The target is a helix-turn-helix family protein from Eubacteriales, and the binder is a minibinder of 63 residues.

Target sequence: MKKSNFASNLTKLREMHGVTMDELSSHINVSKQSISKYEKGLIEPSYHTLVEISRAFNCSMDELTFGNITSVPKNPIELKVLIDRQFNDINQKLDEAKREIFNSIDEYFGYTQDDFLKK

Starting binder sequence: SKKPKKLKKLLKEIVRFKKKMRKKFKKLLSSENPDIEKVVKYLYKAPRTAFKLLRKLRKIKKS

A model of the two together, with the target as the first chain:
């Protein structure tokens, strides 16, 4: 198999987002040791792990494996696409977190989500 | 336990961050000539903040 850019792209994505190996490992449920080995090119991730990484950083698996993760686009159209994509990705993740919080509070107190939101 | 109090506090942090982020992204999308370095800086800082908030949620749920 021809060489991939996965190891370097993973390092670049993690560093660009300011995420430690511990934080990433907790988020995608993979050991810190495995992430270290991925970034060193010592092992390759499973398909499932690739999917989780691509979702965490909102990049395609094609970009993650064979792309060149380096710079923000300078073309105004591509820059606006990137901005819109990042905004939507972050909002989606935060909305999911809000739903998890409401559900956890409901389970703890036995409230429905509708009752909590009416306040 | 203090779990519901921590969850309510985290919810407020998420709401405040969503409002701040929405204002900044709206400004970036409406600009004809954005300061590229500021755009780049915010584009990478915002996901980092989101990661930290999500990690706080995971910690609270584990406790």
């Amino acid at each position: 198999m021809k060489k991939s850019n996965f190891a370097s792209n993973l390092t670049k994505l993690r560093e660009m987002h300011g995420v430690t190996m511990d934080e990433l490992s907790s988020h995608i449920n993979v050991s810190k040791q495995s992430i270290s080995k991925y970034e060193k090119g010592l092992i390759e991730p499973s398909y499932h792990t690739l999917v989780e990484i691509s979702r965490a950083f909102n990049c395609s698996m094609d970009e993650l494996t064979f792309g060149n993760i380096t710079s923000v686009p300078k073309n105004p159209i591509e820059l606006k696409v990137l901005i819109d994509r990042q905004f939507n990705d972050i909002n989606q993740k935060l909305d999911e977190a809000k739903r998890e919080i409401f559900n956890s509070i409901d389970e703890y107190f036995g409230y429905t989500q509708d009752d909590f939101l009416k306040k | 336990s203090k779990k519901p109090k921590k969850l309510k506090k985290l919810l407020k942090e998420i709401v405040r961050f969503k409002k701040k982020m929405r204002k900044k992204f709206k400004k970036l999308l409406s600009s004809e000539n954005p300061d590229i370095e500021k755009v780049v800086k915010y584009l990478y800082k915002a996901p980092r903040t989101a990661f930290k908030l999500l990690r706080k949620l995971r910690k609270i749920k584990k406790s």

Every structure, contact and outcome described here comes from a structure prediction model; no binding was measured in an assay.

The first mutant carried two substitutions, R22K in the middle of the binder's first helix and A50I in its second helix. It came out ahead of the starting design in the prediction, and so became the parent sequence. At position 22 little changed: arginine and lysine both packed against the target's F87. At position 50 the alanine had only grazed the target's I90 and L94, whereas the isoleucine packed on I90 and K93. A plausible reason for the gain is the larger greasy surface that isoleucine offers, although the two substitutions were not tested apart.

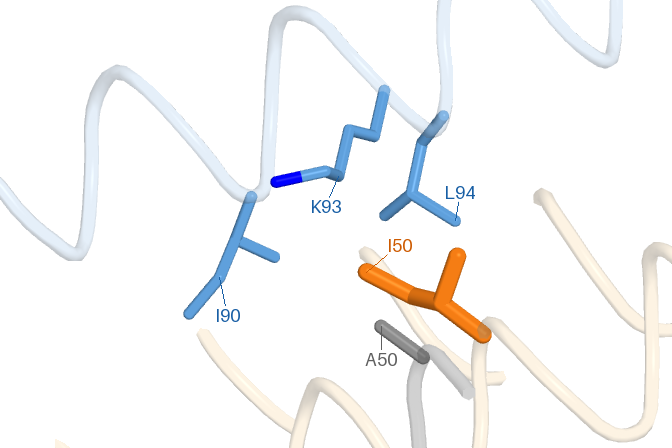
A50I in close-up, with the old side chain in gray, the new one in orange and the target's I90, K93 and L94 in blue. Only one of the repeated predictions is pictured each time, with dashes for its possible hydrogen bonds; a bond that most other predictions lack is treated as absent in the text.

The next mutant combined L29F, near the end of the first helix, with F51I in the second. Its predicted affinity fell far below that of the parent sequence, which stayed in place. In the parent, L29 packed on the target's I83, and F51 sat among the target's V19, H27, A56 and F57. In the mutant, the model could not place either new side chain with confidence, so there are no new contacts to compare. One possible reason is that isoleucine has no aromatic ring to offer the pocket around F51, but L29F may have contributed as well.

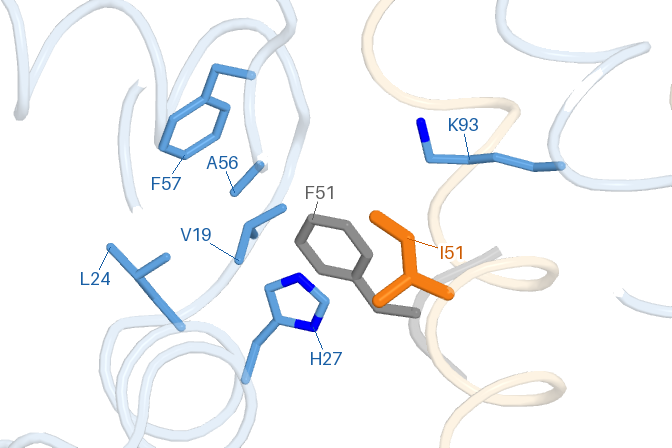
F51I in close-up, with the target's V19, L24, H27, A56, F57 and K93.

I14G and L57Y came next, one substitution in each helix. This mutant finished far behind the parent sequence in the prediction. I14 had packed on the target's L94 and A97, and L57 on E100 and I101; neither replacement was given a trustworthy position. Glycine has no side chain beyond a hydrogen, so it cannot replace the contacts isoleucine made, and that probably counted against the mutant. What tyrosine did at position 57 cannot be separated from this.

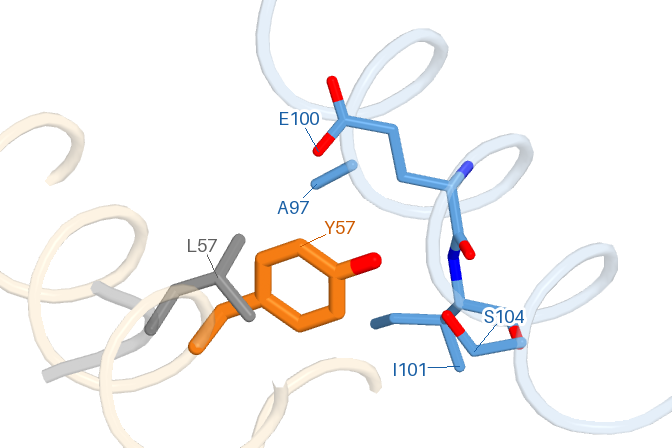
L57Y in close-up, with the target's A97, E100, I101 and S104.

Another mutant paired K22R, which restored the starting design's residue at position 22, with F51K. The prediction put it far behind, and both substitutions were dropped. K22 had packed on the target's F87, and F51 on V19, H27, A56 and F57. Neither new residue was modelled reliably. Arginine had already been seen packing on F87 in the starting design, so the likelier burden is F51K, which puts a charged side chain where an aromatic one had been surrounded by mostly nonpolar neighbors.

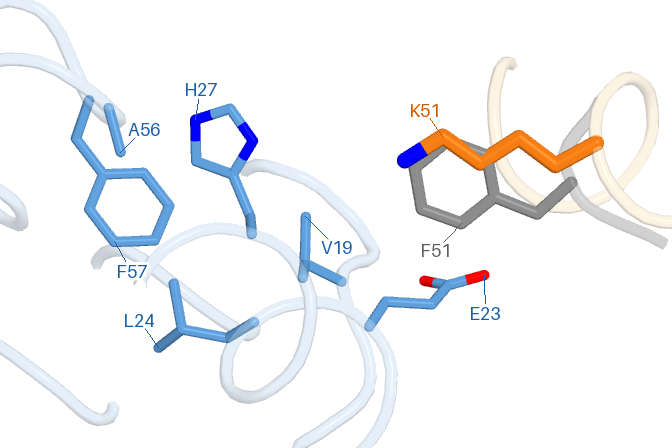
F51K in close-up, with the target's V19, E23, L24, H27, A56 and F57.

L7I, near the start of the first helix, was then tried together with R58Q, toward the end of the second. Predicted affinity fell sharply, and the parent sequence was kept. L7 had packed on the target's I101, S104 and I105, while R58 had made only slight contact with S26 and H27. The model lost confidence in both positions. Isoleucine is as greasy as leucine but branches closer to the backbone, so a difference in shape may have mattered; the contacts alone don't settle it.

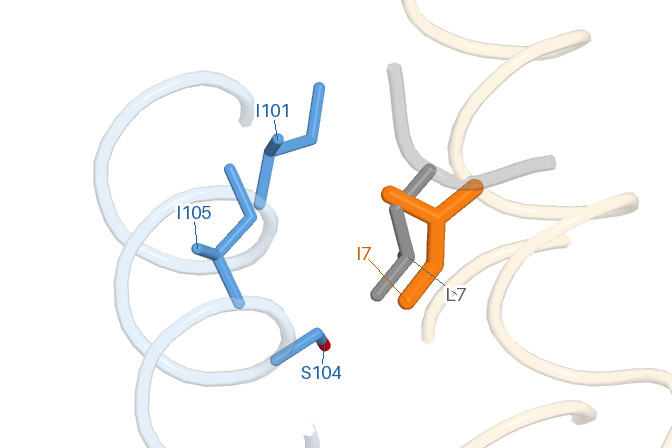
L7I in close-up, with the target's I101, S104 and I105.

Next, I14V was combined with R48V in the second helix. The mutant came out far behind in the prediction. Here the model did show what became of both residues. V14 made only faint contact with the target's L94, K98 and I101, where I14 had packed on L94 and A97. R48 had formed a salt bridge with the target's E23, and its side chain had hydrogen-bonded to the backbone of G18; V48 did neither, and merely grazed H17, G18 and V19. Valine can't make a salt bridge, which probably explains part of the fall. Two small gains, I50 on L94 and L54 on A97, did not make up for it.

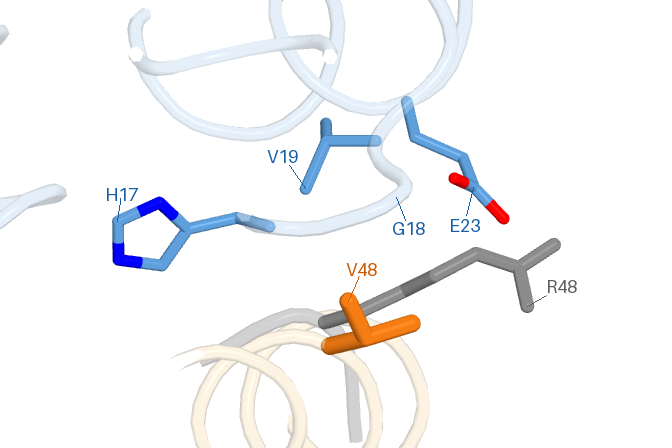
R48V in close-up, with the target's H17, G18, V19 and E23.

K3E and L7A followed, both close to the start of the first helix. Again the mutant landed far behind the parent sequence. K3 had packed on the target's Y108, and L7 on I101, S104 and I105. Neither E3 nor A7 received a dependable position. Alanine is much smaller than leucine and would leave less nonpolar surface to cover the target's isoleucines, a likely cost here, while the effect of reversing the charge at position 3 remains unresolved.

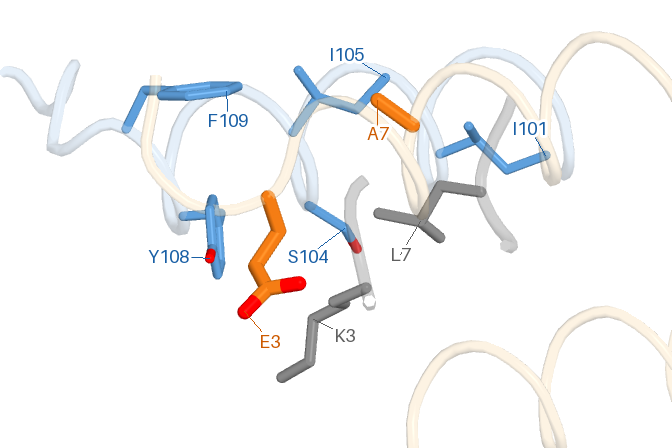
L7A and K3E, laid onto the earlier design's pose, with the target's I101, S104, I105, Y108 and F109.

The following mutant placed threonine at two positions one helical turn apart, F51T and R55T. Its predicted affinity dropped a long way, so neither was carried forward. F51 had packed on the target's V19, H27, A56 and F57, while R55 had little more than brushed S26. Both threonines were left without a confident placement. Threonine is small and partly polar, so it probably serves poorly in place of a large aromatic ring; R55 had less contact to lose.

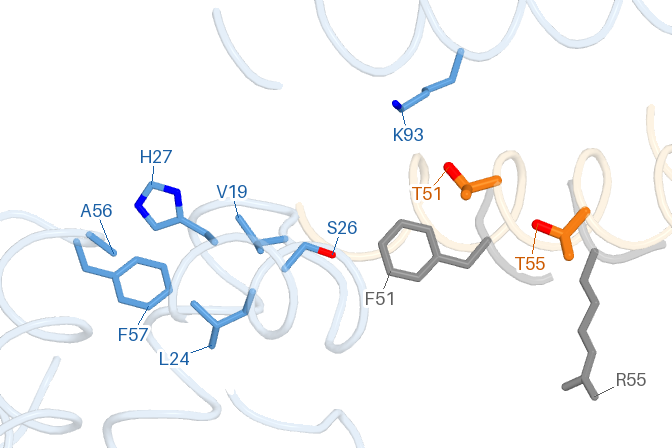
F51T and R55T in close-up, with the target's V19, L24, S26, H27, A56, F57 and K93.

R48Q and L54A, both in the second helix, were tested together. They came out far behind in the prediction. The Q48 side chain kept the hydrogen bond to the backbone of the target's G18, but the packing on V19 and E23 disappeared, along with the salt bridge to E23. Glutamine is polar but uncharged, so the lost charge pairing is a reasonable suspect. L54 had touched the target's H27 and A97 only lightly, and A54 kept just the light touch on H27.

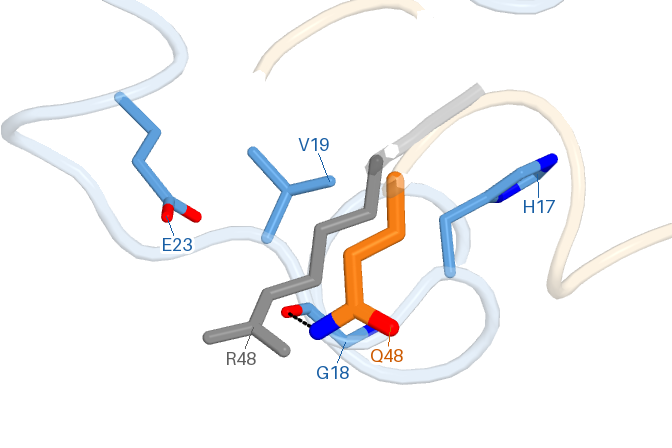
R48Q in close-up, with the target's H17, G18, V19 and E23.

Then came L7S with K18I, both in the first helix. The model ranked this mutant far below the parent sequence. L7 had covered the target's I101, S104 and I105; K18 had packed on L94 and formed a salt bridge with D95. Neither new side chain could be located reliably. Serine's polar hydroxyl is a poor match for the two isoleucines, which may explain some of the drop. K18I also gave up a charge beside D95, and its share can't be told apart.

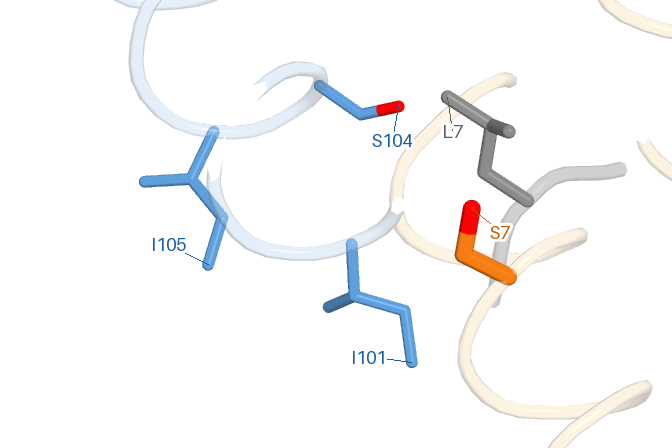
L7S in close-up, with the target's I101, S104 and I105.

F51Y and L57V made a gentler pair, since each kept the general character of the residue it replaced. Even so, the mutant finished far behind. Y51 still packed on the target's V19, H27 and A56, added K93, and gained a side-chain hydrogen bond to the backbone of A56, though it lost F57. V57 still packed on E100 and I101. Elsewhere, L10 lost its packing on I101, and a new salt bridge from R58 to E100 appeared as the one from K61 vanished. These contacts don't account for so large a fall. Tyrosine's added hydroxyl may be unwelcome among nonpolar neighbors, but that is only a guess.

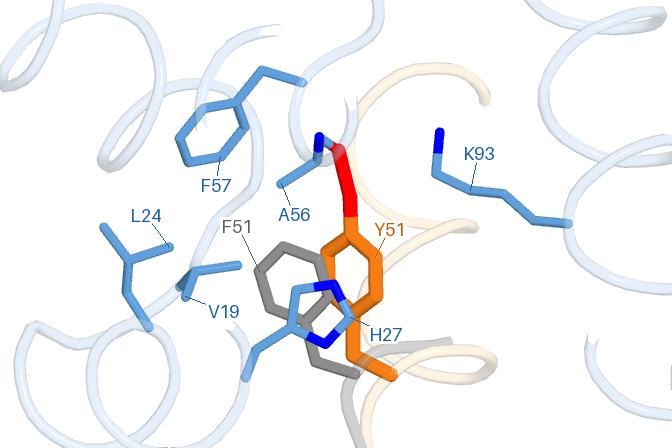
F51Y in close-up, with the target's V19, L24, H27, A56, F57 and K93.

The next substitutions were P4L, at the start of the first helix, and K18E, farther along it. This mutant came out ahead in the prediction, and both changes entered the parent sequence. P4 had packed on the target's Y108 and F109; L4 packed on I105 and F109. K18 had paired with the target's D95, whereas E18 formed a salt bridge with K98 and still packed on L94, despite lying near the like-charged D95. The new pairing with K98 may offset that repulsion. I50 also packed on L94 and L54 on A97, while K3 lost Y108 and I14 lost L94. Neither substitution can claim the gain alone.

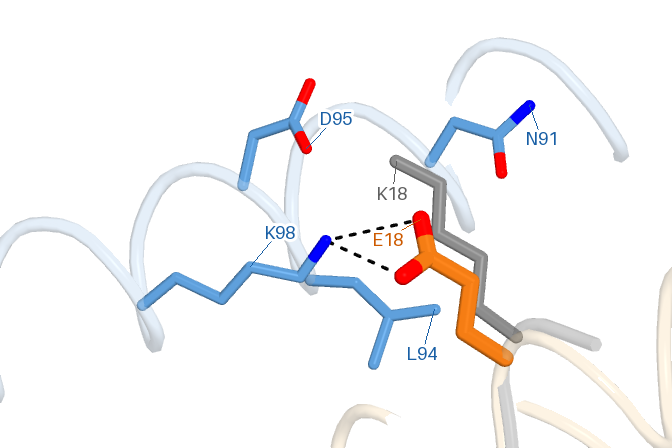
K18E in close-up, with the target's N91, L94, D95 and K98.

Against this new parent, K45N and I50V were tried in the second helix. Predicted affinity fell by a wide margin. K45 had lightly touched the target's M16, H17 and G18, and N45 held no steady contact. V50 kept the packing on I90 and K93 but lost L94, as might be expected of a side chain one carbon shorter. Contacts elsewhere shifted in both directions, with F25 gaining I83 and I36 losing L79. Such modest changes hardly explain the size of the drop.

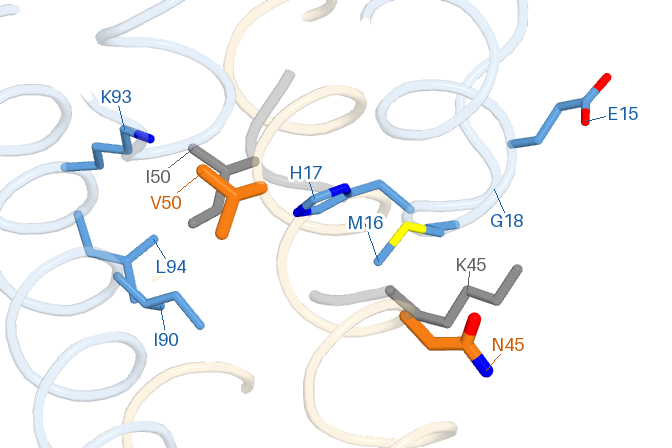
I50V and K45N in close-up, with the target's E15, M16, H17, G18, I90, K93 and L94.

Y44I and F51N, also in the second helix, were the next pair. The mutant came out far behind in the prediction, and the parent sequence stood. Y44 had packed on the target's M16, H17 and S71, but I44 held only M16. F51 had packed on V19, H27 and A56; the N51 side chain instead hydrogen-bonded to the backbone of H17 and G18. The likely lesson is that those polar contacts did not repay the loss of nonpolar packing, with Y44I perhaps adding to the cost.

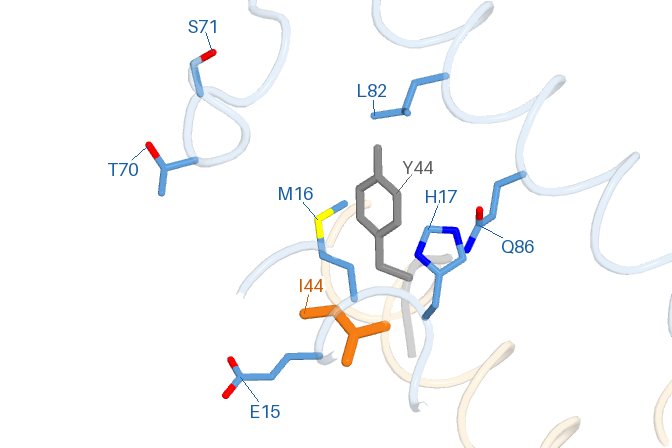
Y44I in close-up, with the target's E15, M16, H17, T70, S71, L82 and Q86.

L11A in the first helix was then joined with K52R in the second. Predicted affinity rose, and the pair was carried forward. L11 had packed on the target's K98, I101 and F102, and A11 kept only F102. Nearby, however, I14 now packed on L94, A97 and I101. At position 52, a lysine that had barely reached the target's E23 gave way to an arginine that packed on it and formed a salt bridge. That pairing of opposite charges is a plausible source of the gain, though L11A may have helped. There were losses too: L4 gave up I105, and R48 gave up V19 and its hydrogen bond to G18.

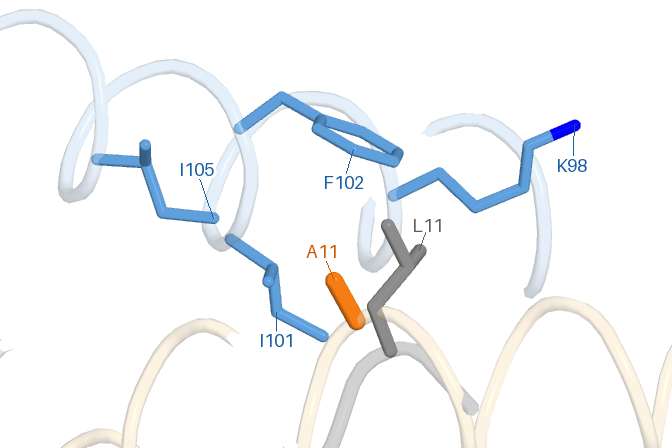
L11A in close-up, with the target's K98, I101, F102 and I105.

With that parent in place, L4V and F51N were tested together. The result was far behind in the prediction. L4 had packed on the target's Y108 and F109, and F51 on V19, H27, A56 and K93. Neither replacement was positioned with any certainty this time. Asparagine is polar and lacks a ring, so it probably could not stand in for phenylalanine, while valine offers less surface than leucine at position 4.

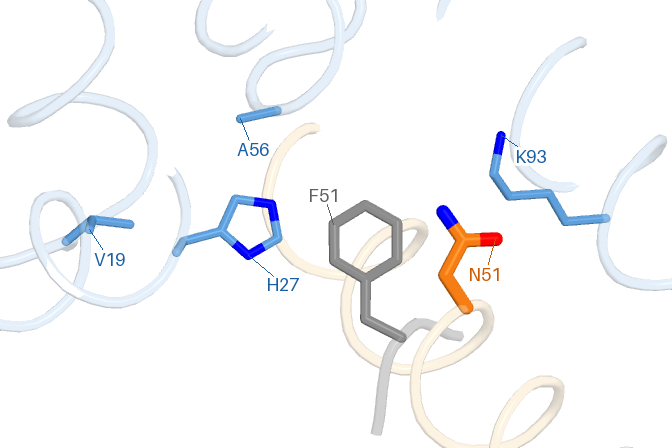
F51N in close-up, with the target's V19, H27, A56 and K93.

K45A and R48I, three residues apart on the second helix, came next. Their predicted affinity was far lower than the parent's. K45 had made faint contact with the target's E15, M16, H17 and G18, and R48 had packed on G18. The model gave neither new residue a settled position. Together the substitutions removed two positive charges from a neighborhood that includes the acidic E15, which may have hurt, but the old contacts were too modest to prove it.

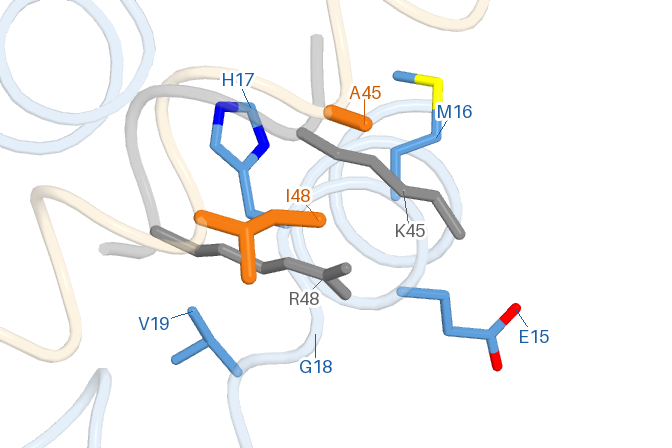
R48I and K45A in close-up, with the target's E15, M16, H17, G18 and V19.

Another mutant combined L4I with a second attempt at I50V. It, too, came out far behind in the prediction. I4 packed on the target's I105 and Y108 but lost F109. V50 packed on I90 and K93 but lost L94, again consistent with its shorter side chain. The hydrogen bond from the binder's S1 to Y108 also disappeared, and L7 exchanged S104 for I101. Contacts were traded more than lost, so they leave much of the fall unexplained.

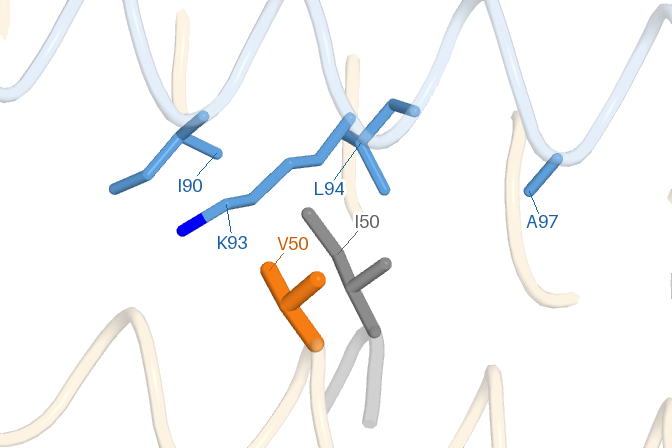
I50V in close-up, with the target's I90, K93, L94 and A97.

K8D and L10F, both in the first helix, were also tried together. The mutant fell far behind, leaving the parent sequence unchanged. K8 had only skimmed the target's I105, while L10 had packed on I101. Neither D8 nor F10 was placed confidently. Phenylalanine is bulkier than leucine and may not fit the same space, but the reversed charge at position 8 could equally be involved.

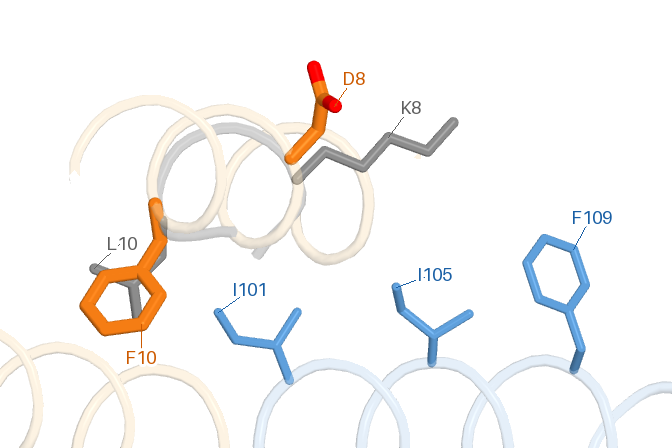
L10F and K8D in close-up, with the target's I101, I105 and F109.

The best design overall was therefore the parent sequence that emerged from L11A and K52R. It carries R22K, A50I, P4L, K18E, L11A and K52R, and its predicted affinity is far better than the starting design's.

Final binder sequence: SKKLKKLKKLAKEIVRFEKKMKKKFKKLLSSENPDIEKVVKYLYKAPRTIFRLLRKLRKIKKS

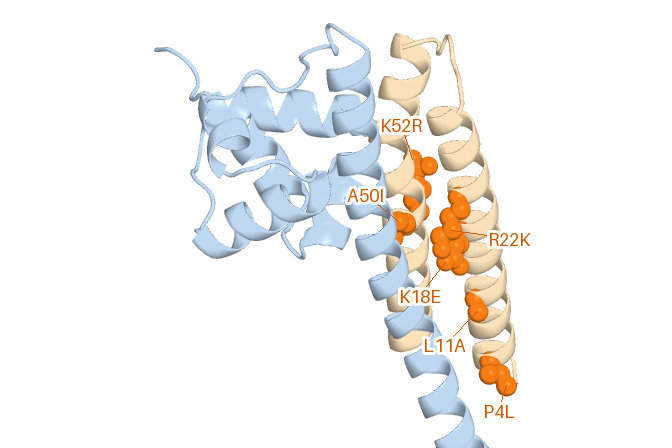
The whole final complex, with the target in pale blue, the binder in pale orange and the side chains that differ from the starting design as orange spheres.

Taken together, the predictions favor a binder that lays two helices, largely nonpolar where they meet the target, across its surface, with charged side chains placed where they can find opposite partners. Phenylalanine at 51 is the clearest case. It packs on the target's V19, H27, A56 and K93, and isoleucine, lysine, threonine, tyrosine and asparagine all came out far behind there, though always with a second substitution. Position 7 favors leucine against the target's S104 and I105; isoleucine, alanine and serine fared badly, with the same caveat. Leucine also looks best at position 4, near Y108 and F109, and isoleucine at 14 and 50, where valine trailed in every pairing.

Charge calls for more care. Arginine at 52 can pair with the target's E23, and glutamate at 18 with K98, but both arrived alongside other changes. Arginine at 48 is worth keeping, since valine, glutamine and isoleucine all trailed, even though its own contacts shrank in the final design. Position 22 seems more tolerant, as lysine and arginine both packed on F87. The predictions advise against shrinking the large nonpolar side chains or making them polar. L11A is a reminder that this is no absolute rule: a smaller residue was accepted there, while neighboring I14 picked up contacts.